# Mutating a minibinder against a MaoC family dehydratase

The target was a MaoC family dehydratase from an unclassified Actinomadura.

Target sequence: MTVYETQTGRYYEDFAVGDVFRNPYGRTVGETDNALFSLLNTDANPGDPGAGPAGPVGSAGPAGPVGPVGPVGPPDGKVVVNSGLTVALVLHHSLIDIGRDALTNLGWDQLRLTHPVFVGDTLYAESQITDMYDSASRSDAGIITARTRGLNQDGDEVVSWTRTVMLHKRRTRQRRTHRR

Starting binder sequence: MKKKKIIIIIKAEYEEIDGKLYLVINMRILHNSPDKRSFFKALYLLFKVINLFYKNKKIKKKTYRFEFDV

Structure prediction before any mutation:
């Protein structure tokens, strides 16, 4: 009998600028997925600007489904997926490669919803490391910046962003910084 | 006794490219110390901002600042 250990996350030093991570396992978006996510993420706090009365999930607000972003209607017979669910699914896949065990997240830059997602679409994630540097606040940590693309089954980019995370370094005691 | 403080700044705006509007979001997460819980709070706020912009298309550009003890 052979026992296999679950793969652990990556340390700062396991990355290099230019590295590309592709998650081969797509997630097909079901109608129930979309309905449940919309239900769980409705009813914005009344203190938010422009908040309207609470209503059915995904249909409570003044806006209908949007295309890349905007008033583009869906093709015949297709149901548009909530854009938050698109972000959540692509982010989940990207976390397998980058930042599952992050010390902290520093931000997202240039998050864009660039193509509509419909129920029945399968979503994939691809990430590339764009920058790396030592943390100014912690000697045992490094900062990674990565661009992530969400793709549908046809290779269309549905979302993209650049995410910046703080990761642990591997503990190495020979790493005395005598020139600093 | 000392509480961690998290500040989340979200800038959202519609950007027009080739006659179509795209929602573009930039978010910064500021901590007085590293904290994993900031990730989930940031996601919640991100989804909330996306929904707000889609619900009310009169909002073209807005910056949100959220501050909380953890």
């Amino acid at each position: 009998m052979t026992v296999y250990e679950t793969q652990t996350g990556r340390y700062y030093e396991d990355f290099a600028v230019g590295d590309v991570f592709r998650n081969p396992y797509g997630r097909t978006v079901g109608e129930t997925d979309n309905a449940l996510f919309s239900l769980l993420n409705t009813d914005a706090n009344p203190g938010d600007p422009g908040a309207g009365p609470a209503g059915p999930v995904g249909s409570a607000g003044p806006a209908g489904p949007v295309g890349p972003v905007g008033p583009v209607g869906p093709p015949d017979g297709k149901v548009v997926v909530n854009s938050g669910l698109t972000v959540a699914l692509v982010l989940h896949h990207s976390l397998i490669d980058i930042g599952r065990d992050a010390l902290t997240n520093l931000g997202w830059d240039q998050l864009r919803l660039t193509h509509p997602v419909f129920v029945g679409d399968t979503l994939y994630a691809e990430s590339q490391i764009t920058d790396m540097y030592d943390s100014a606040s912690r000697s045992d940590a490094g900062i990674i910046t990565a661009r992530t693309r969400g793709l549908n089954q046809d290779g269309d980019e549905v979302v993209s962003w650049t995410r910046t995370v703080m990761l642990h370094k591997r503990r190495t005691r020979q790493r005395r910084t005598h020139r600093r | 006794m000392k509480k961690k403080k998290i500040i989340i700044i979200i800038k959202a705006e519609y950007e027009e490219i080739d006659g179509k509007l795209y929602l573009v979001i930039n978010m910064r997460i500021l901590h007085n110390s590293p904290d994993k819980r900031s990730f989930f709070k940031a996601l919640y706020l991100l989804f909330k901002v996306i929904n707000l912009f889609y619900k009310n298309k009169k909002i073209k550009k807005k910056t949100y600042r959220f501050e909380f003890d953890v």

All structures here were predicted, and the binding outcomes were computed from them rather than measured.

## Round 1: Tyr22Phe and Ile25Val

On the binder's second strand, Tyr22 rested against target Pro68 and Thr114, while Ile25 made backbone hydrogen bonds with target Gln110 and Leu111. With Tyr22Phe and Ile25Val, predicted affinity decreased relative to the running best, the starting design.

Val25 kept the backbone bonds, and Phe22 retained only Thr114. Position 22 may prefer a polar tip, although the paired mutations left the cause uncertain.

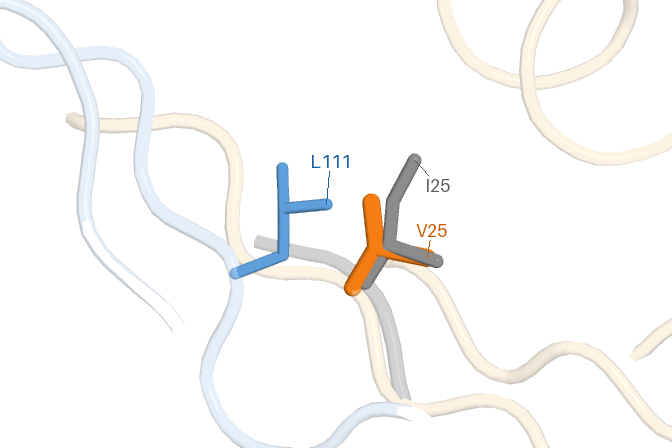
Ile25Val near target Leu111, with the old side chain gray, the new one orange and the target blue. Throughout, dashed lines are the polar contacts of just the one model drawn; the text counts only contacts that most of the models share.

## Round 2: Leu23Phe and Ile29Asn

On the same strand, Leu23 grazed target Val69 and Leu111 to Leu113, while Ile29 touched target Asn105 and paired with the Leu106 backbone. Leu23Phe with Ile29Asn was predicted to be strongly unfavorable for binding.

The binder shifted, Asn29 lost the backbone pairing, and binder His31 lost its hydrogen bond to target Thr104. Phe23 made only light contact. Asparagine suits strands less well than isoleucine, which may have loosened this end.

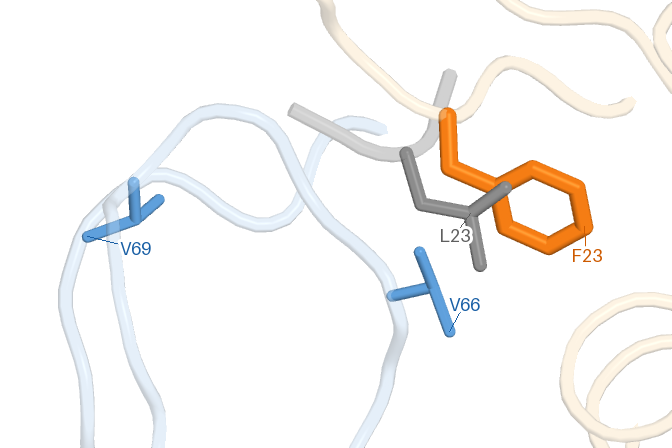
Leu23Phe with target Val66 and Val69.

## Round 3: His31Leu and Pro34Glu

Binder His31 hydrogen-bonded to target Thr104, and Pro34, in the following loop, brushed target Leu103, Thr104 and Arg138. With His31Leu and Pro34Glu in place, modelled engagement was worse than for the running best.

Glu34 gained a salt bridge to Arg138 and leaned on Leu103, but Leu31 found no stable partner. Losing histidine's hydrogen bond may have outweighed the gains.

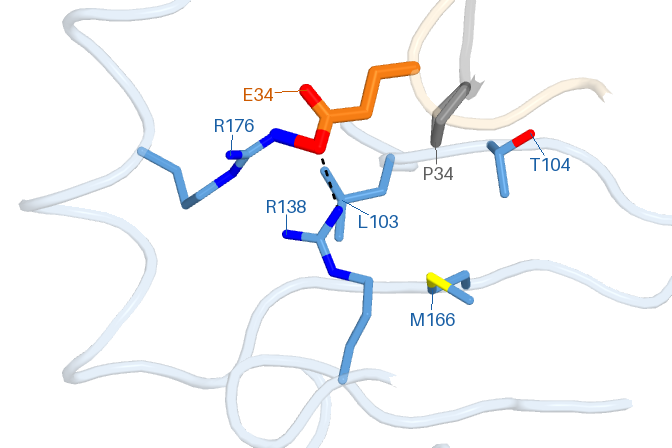
Pro34Glu with target Leu103, Thr104 and Arg138.

## Round 4: Ile29Ser and Leu43Val

Binder Ile29 contacted target Asn105 and Leu106, while Leu43, on the binder's helix, lay against target Leu91 and Trp108. The Ile29Ser and Leu43Val form was predicted to perform far worse than the running best.

Val43 kept both partners, but Ser29 disengaged, the binder moved and its His31 hydrogen bond disappeared. As in round 2, a small polar residue at 29 plausibly weakened the strand pairing.

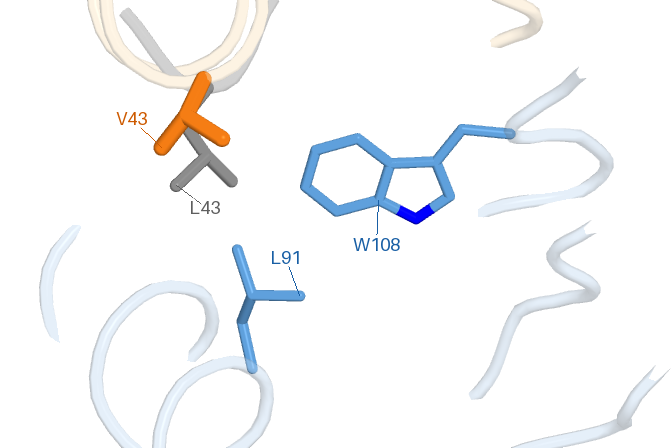
Leu43Val with target Leu91 and Trp108.

## Round 5: Arg28Tyr and Asn51Lys

Arg28, on the binder's second strand, lightly touched target Leu106, Gly107 and Asp109, and helical Asn51 grazed target Asn41. With Arg28Tyr and Asn51Lys, computed affinity fell far below that of the running best.

Tyr28 only skimmed Asp109, and Lys51 had no lasting contact. The binder shifted and its Ile29 lost its hold on target Asn105 and Leu106, a disruption either mutation could have caused.

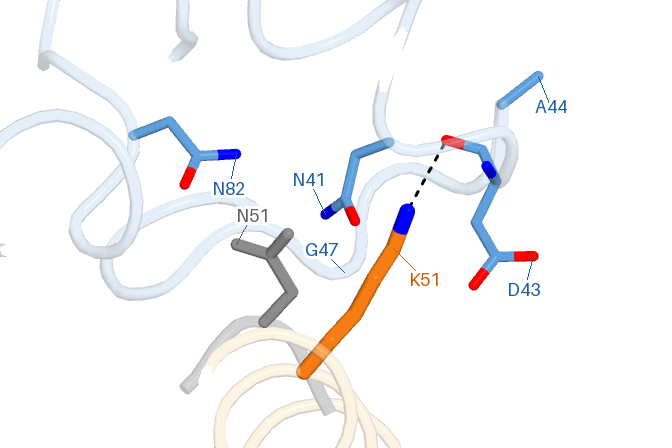
Asn51Lys with target Asn41, Asp43 and Asn82.

## Round 6: Arg28Lys and Lys62His

Binder Arg28 sat near target Asp109, whereas Lys62, on the third strand, had no regular target partner. Arg28Lys with Lys62His was predicted to be roughly neutral for binding and was not kept.

The binder moved, with Lys28 brushing target Leu106 and Gly107. Lysine may have substituted adequately because it is also long, flexible and positive.

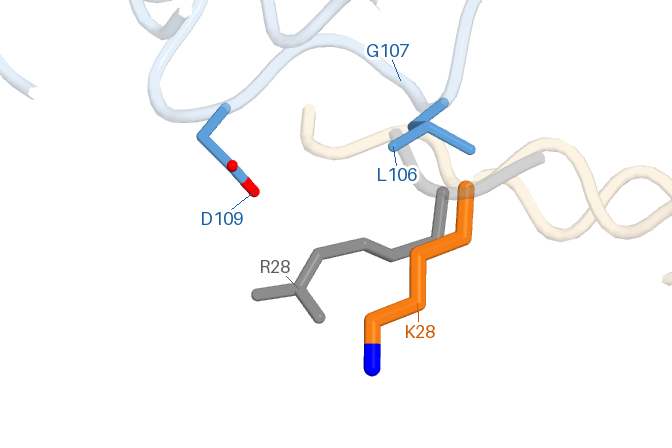
Arg28Lys with target Leu106, Gly107 and Asp109.

## Round 7: Arg28Val and Ile59Val

Arg28Val shortened the same lightly contacting residue, and Ile59Val altered a binder loop residue without a target partner. With both in place, the target was engaged far worse in the prediction than by the running best.

The binder shifted, yet Val28 still grazed target Leu106 and Gly107, and Val59 remained unengaged. The contacts did not explain the drop, though rounds 5 to 7 suggested a preference for a long, positive residue at 28.

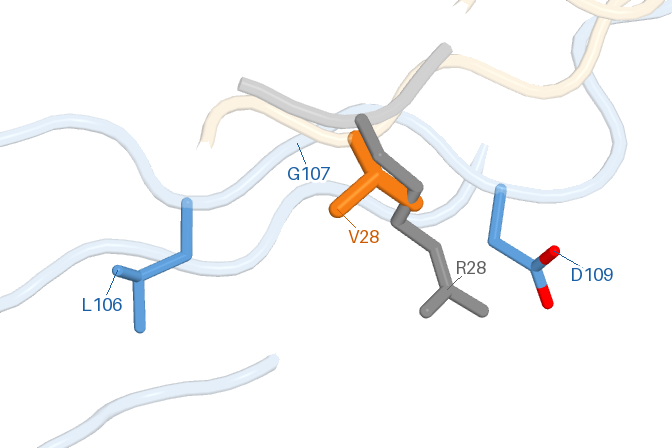
Arg28Val with target Leu106, Gly107 and Asp109.

## Round 8: Pro34Phe and Ser38His

The binder's loop residue Pro34 and helix residue Ser38 both lay loosely against target Thr104. The Pro34Phe and Ser38His form performed far worse in the model than the running best.

Phe34 made only glancing contacts and His38 no persistent ones. Binder His31 lost its Thr104 bond, and binder Phe39 left target Leu95. The added bulk may have displaced this end of the binder.

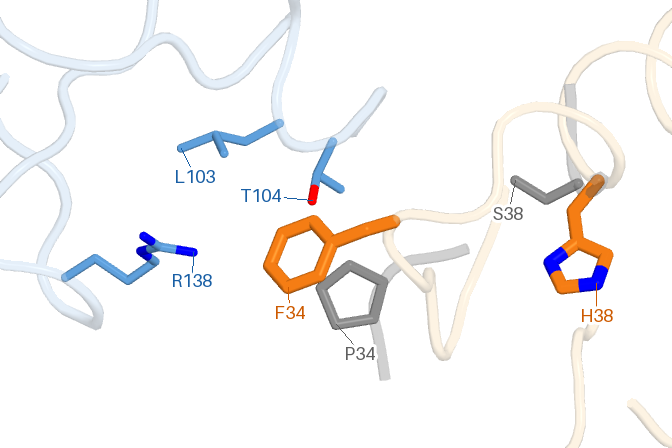
Pro34Phe and Ser38His near target Leu103, Thr104 and Arg138, with the old binder overlaid on the new pose.

## Round 9: Phe47Trp and Leu52Val

On the binder's helix, Phe47 nestled against target Phe37, Gly84 and Val87, while Leu52 had no consistent contact. With Phe47Trp and Leu52Val, predicted affinity decreased relative to the running best.

Trp47 touched target Asn41 and Gly84 but lost both hydrophobic partners, and Val52 stayed free. Tryptophan was probably too large for this patch.

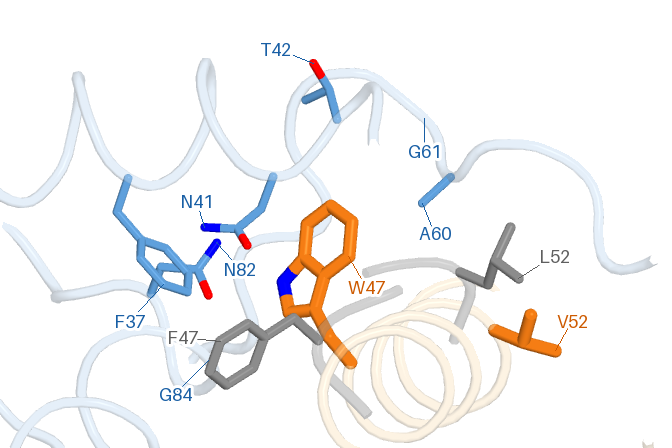
Phe47Trp and Leu52Val with target Phe37, Asn41 and Gly84.

## Round 10: Lys20Phe and Asp35Leu

Lys20, on the binder's second strand, skimmed target Pro68, and loop residue Asp35 skimmed target Thr104. Lys20Phe with Asp35Leu was computed to be about neutral for binding, so the starting design remained the running best.

Phe20 met target Pro53, Gly55 and Pro56, while Leu35 stayed peripheral. As the binder shifted, its Leu43 lost target Trp108, perhaps cancelling the gain.

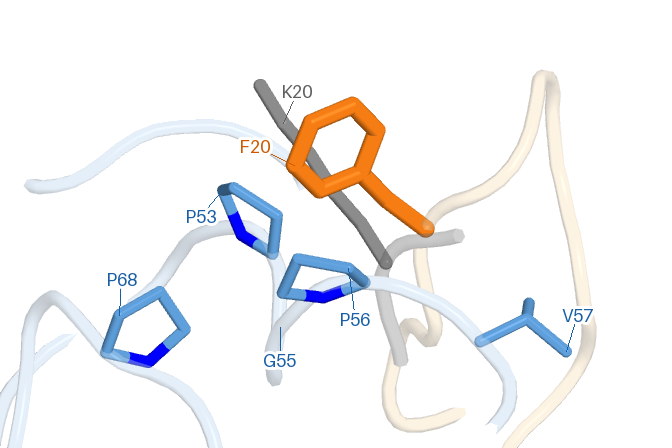
Lys20Phe with target Pro53, Gly55, Pro56 and Pro68.

## Round 11: Tyr22Glu and Leu52Phe

Binder Tyr22 touched target Pro68 and Thr114, and Leu52 lacked a partner. With Tyr22Glu and Leu52Phe in place, predicted engagement was better than for the running best, and both were carried forward.

Glu22 formed a salt bridge with target Arg112, and Phe52 reached target Asn45 and Pro46. The binder repositioned, and its Asn51 hydrogen-bonded to the target Thr42 backbone. Charge pairing and aromatic packing could each have contributed.

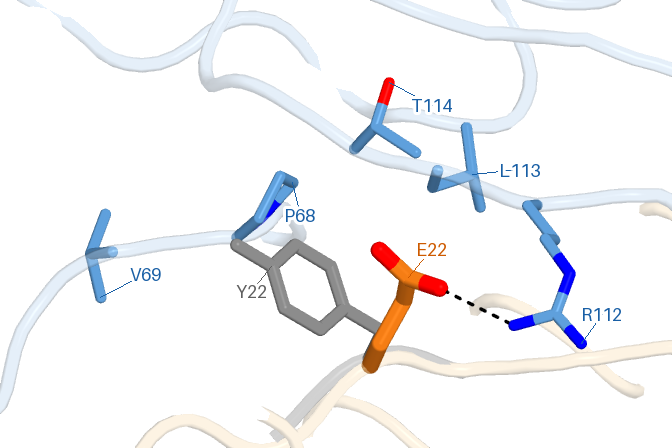
Tyr22Glu with target Pro68, Arg112 and Thr114.

## Round 12: Val24Leu and Asn51Tyr

Val24, on the binder's second strand, lay against target Gln110 and Arg112, and Asn51 held its new bond to target Thr42. The Val24Leu and Asn51Tyr form was predicted to perform worse than the running best and was dropped.

Leu24 kept both contacts. Tyr51 leaned on target Asn41 without the hydrogen bond, and binder Ile50 lost target Leu113. A compact amide probably fitted this polar loop better.

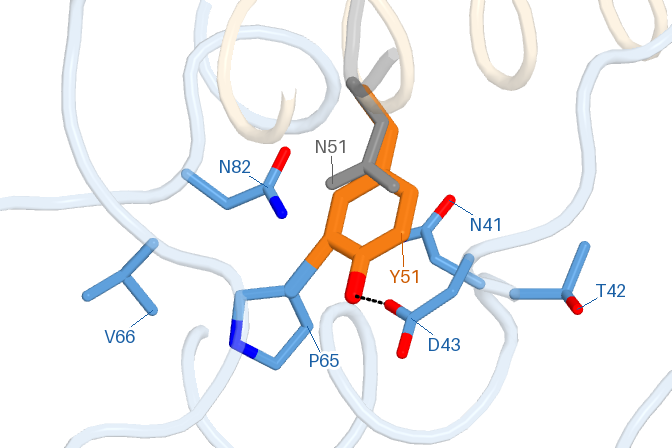
Asn51Tyr with target Asn41, Thr42 and Asn82.

## Round 13: Met27Leu and Tyr54Glu

Met27, on the binder's second strand, met target Trp108 through backbone bonding and packing. Helical Tyr54 touched target Val66 to Pro68, Ser83 and Leu113. With Met27Leu and Tyr54Glu, predicted affinity increased relative to the running best, and both were kept.

Leu27 preserved the Trp108 contacts, Glu54 hydrogen-bonded to Ser83, and binder Leu23 gained backbone pairing with Leu113. The longer pairing and new polar bond may have helped, but neither mutation was tested alone.

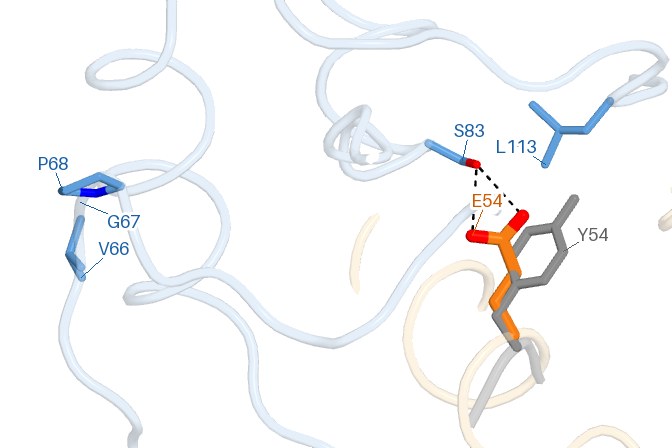
Tyr54Glu with target Val66, Pro68, Ser83 and Leu113.

## Round 14: Lys4Arg and Phe47Leu

Binder loop residue Lys4 had no settled contact, while Phe47 covered target Phe37, Gly84, Val87 and Ala88. Lys4Arg with Phe47Leu was predicted to be about neutral for binding and was not adopted.

Arg4 stayed unengaged, and Leu47 kept all but Ala88. A smaller hydrophobic side chain apparently sufficed.

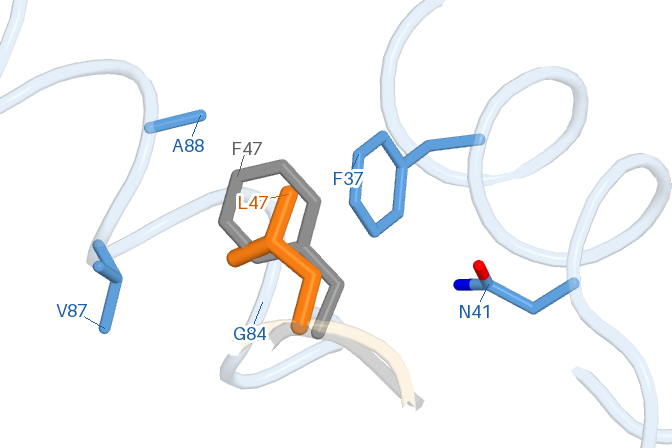
Phe47Leu with target Phe37, Gly84, Val87 and Ala88.

## Round 15: Ile25Val and Phe47Leu

Binder Ile25 paired with target Gln110 and Leu111, and Phe47 occupied its hydrophobic patch. With Ile25Val and Phe47Leu in place, modelled engagement roughly matched that of the running best, which stayed unchanged.

Val25 preserved the backbone bonds, and Leu47 again gave up only target Ala88. This tolerance pointed toward Tyr22Phe as the liability in round 1, although the surrounding sequence differed.

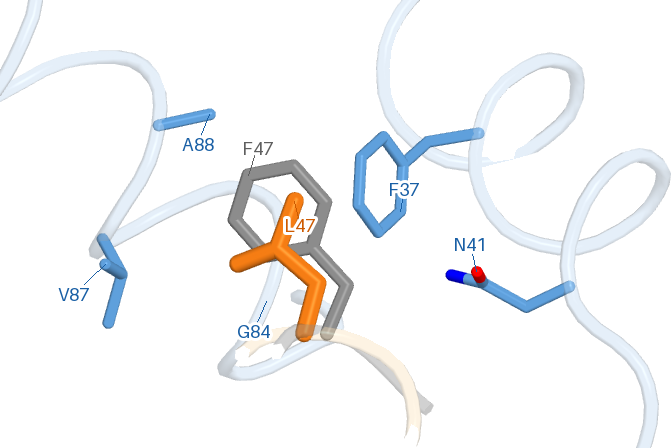
Phe47Leu beside target Phe37, Asn41, Gly84, Val87 and Ala88.

## What the target wants from a binder

The best predicted design came from round 13 and carried Tyr22Glu, Met27Leu, Leu52Phe and Tyr54Glu. Its interface was modelled with confidence.

Final binder sequence: MKKKKIIIIIKAEYEEIDGKLELVINLRILHNSPDKRSFFKALYLLFKVINFFEKNKKIKKKTYRFEFDV

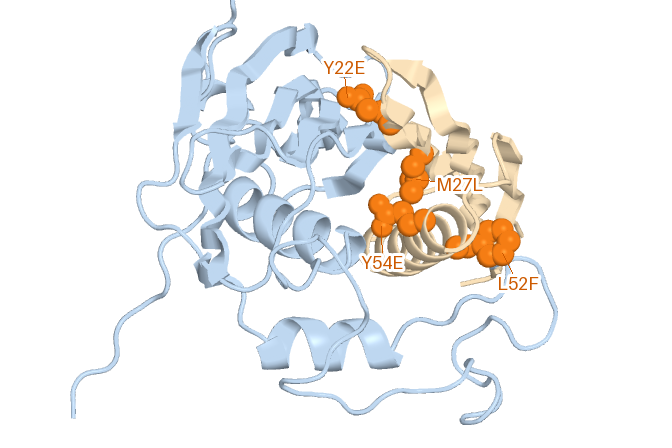
The final complex, with the target pale blue, the binder pale orange and the mutated side chains as orange spheres.

The predictions favored a binder strand, residues 23 to 29, paired along target Leu106 to Leu113. Around that backbone they favored glutamates at binder 15 and 22 facing target Arg112, arginine or lysine at 28, isoleucine at 29, and histidine at 31 bonding to target Thr104.

On the binder's helix, they favored hydrophobic residues at 39 and 43 against target Leu91 and Trp108, and phenylalanine or leucine at 47. The best design also placed Asn51 by target Thr42, Phe52 on target Pro46 and Glu54 by target Ser83.

Because mutations came in pairs, the cautions remained inferences. The predictions favored avoiding small polar residues at binder 29, tyrosine or valine at 28, leucine at 31, combined bulk at 34 and 38, tryptophan at 47, and lysine or tyrosine at 51.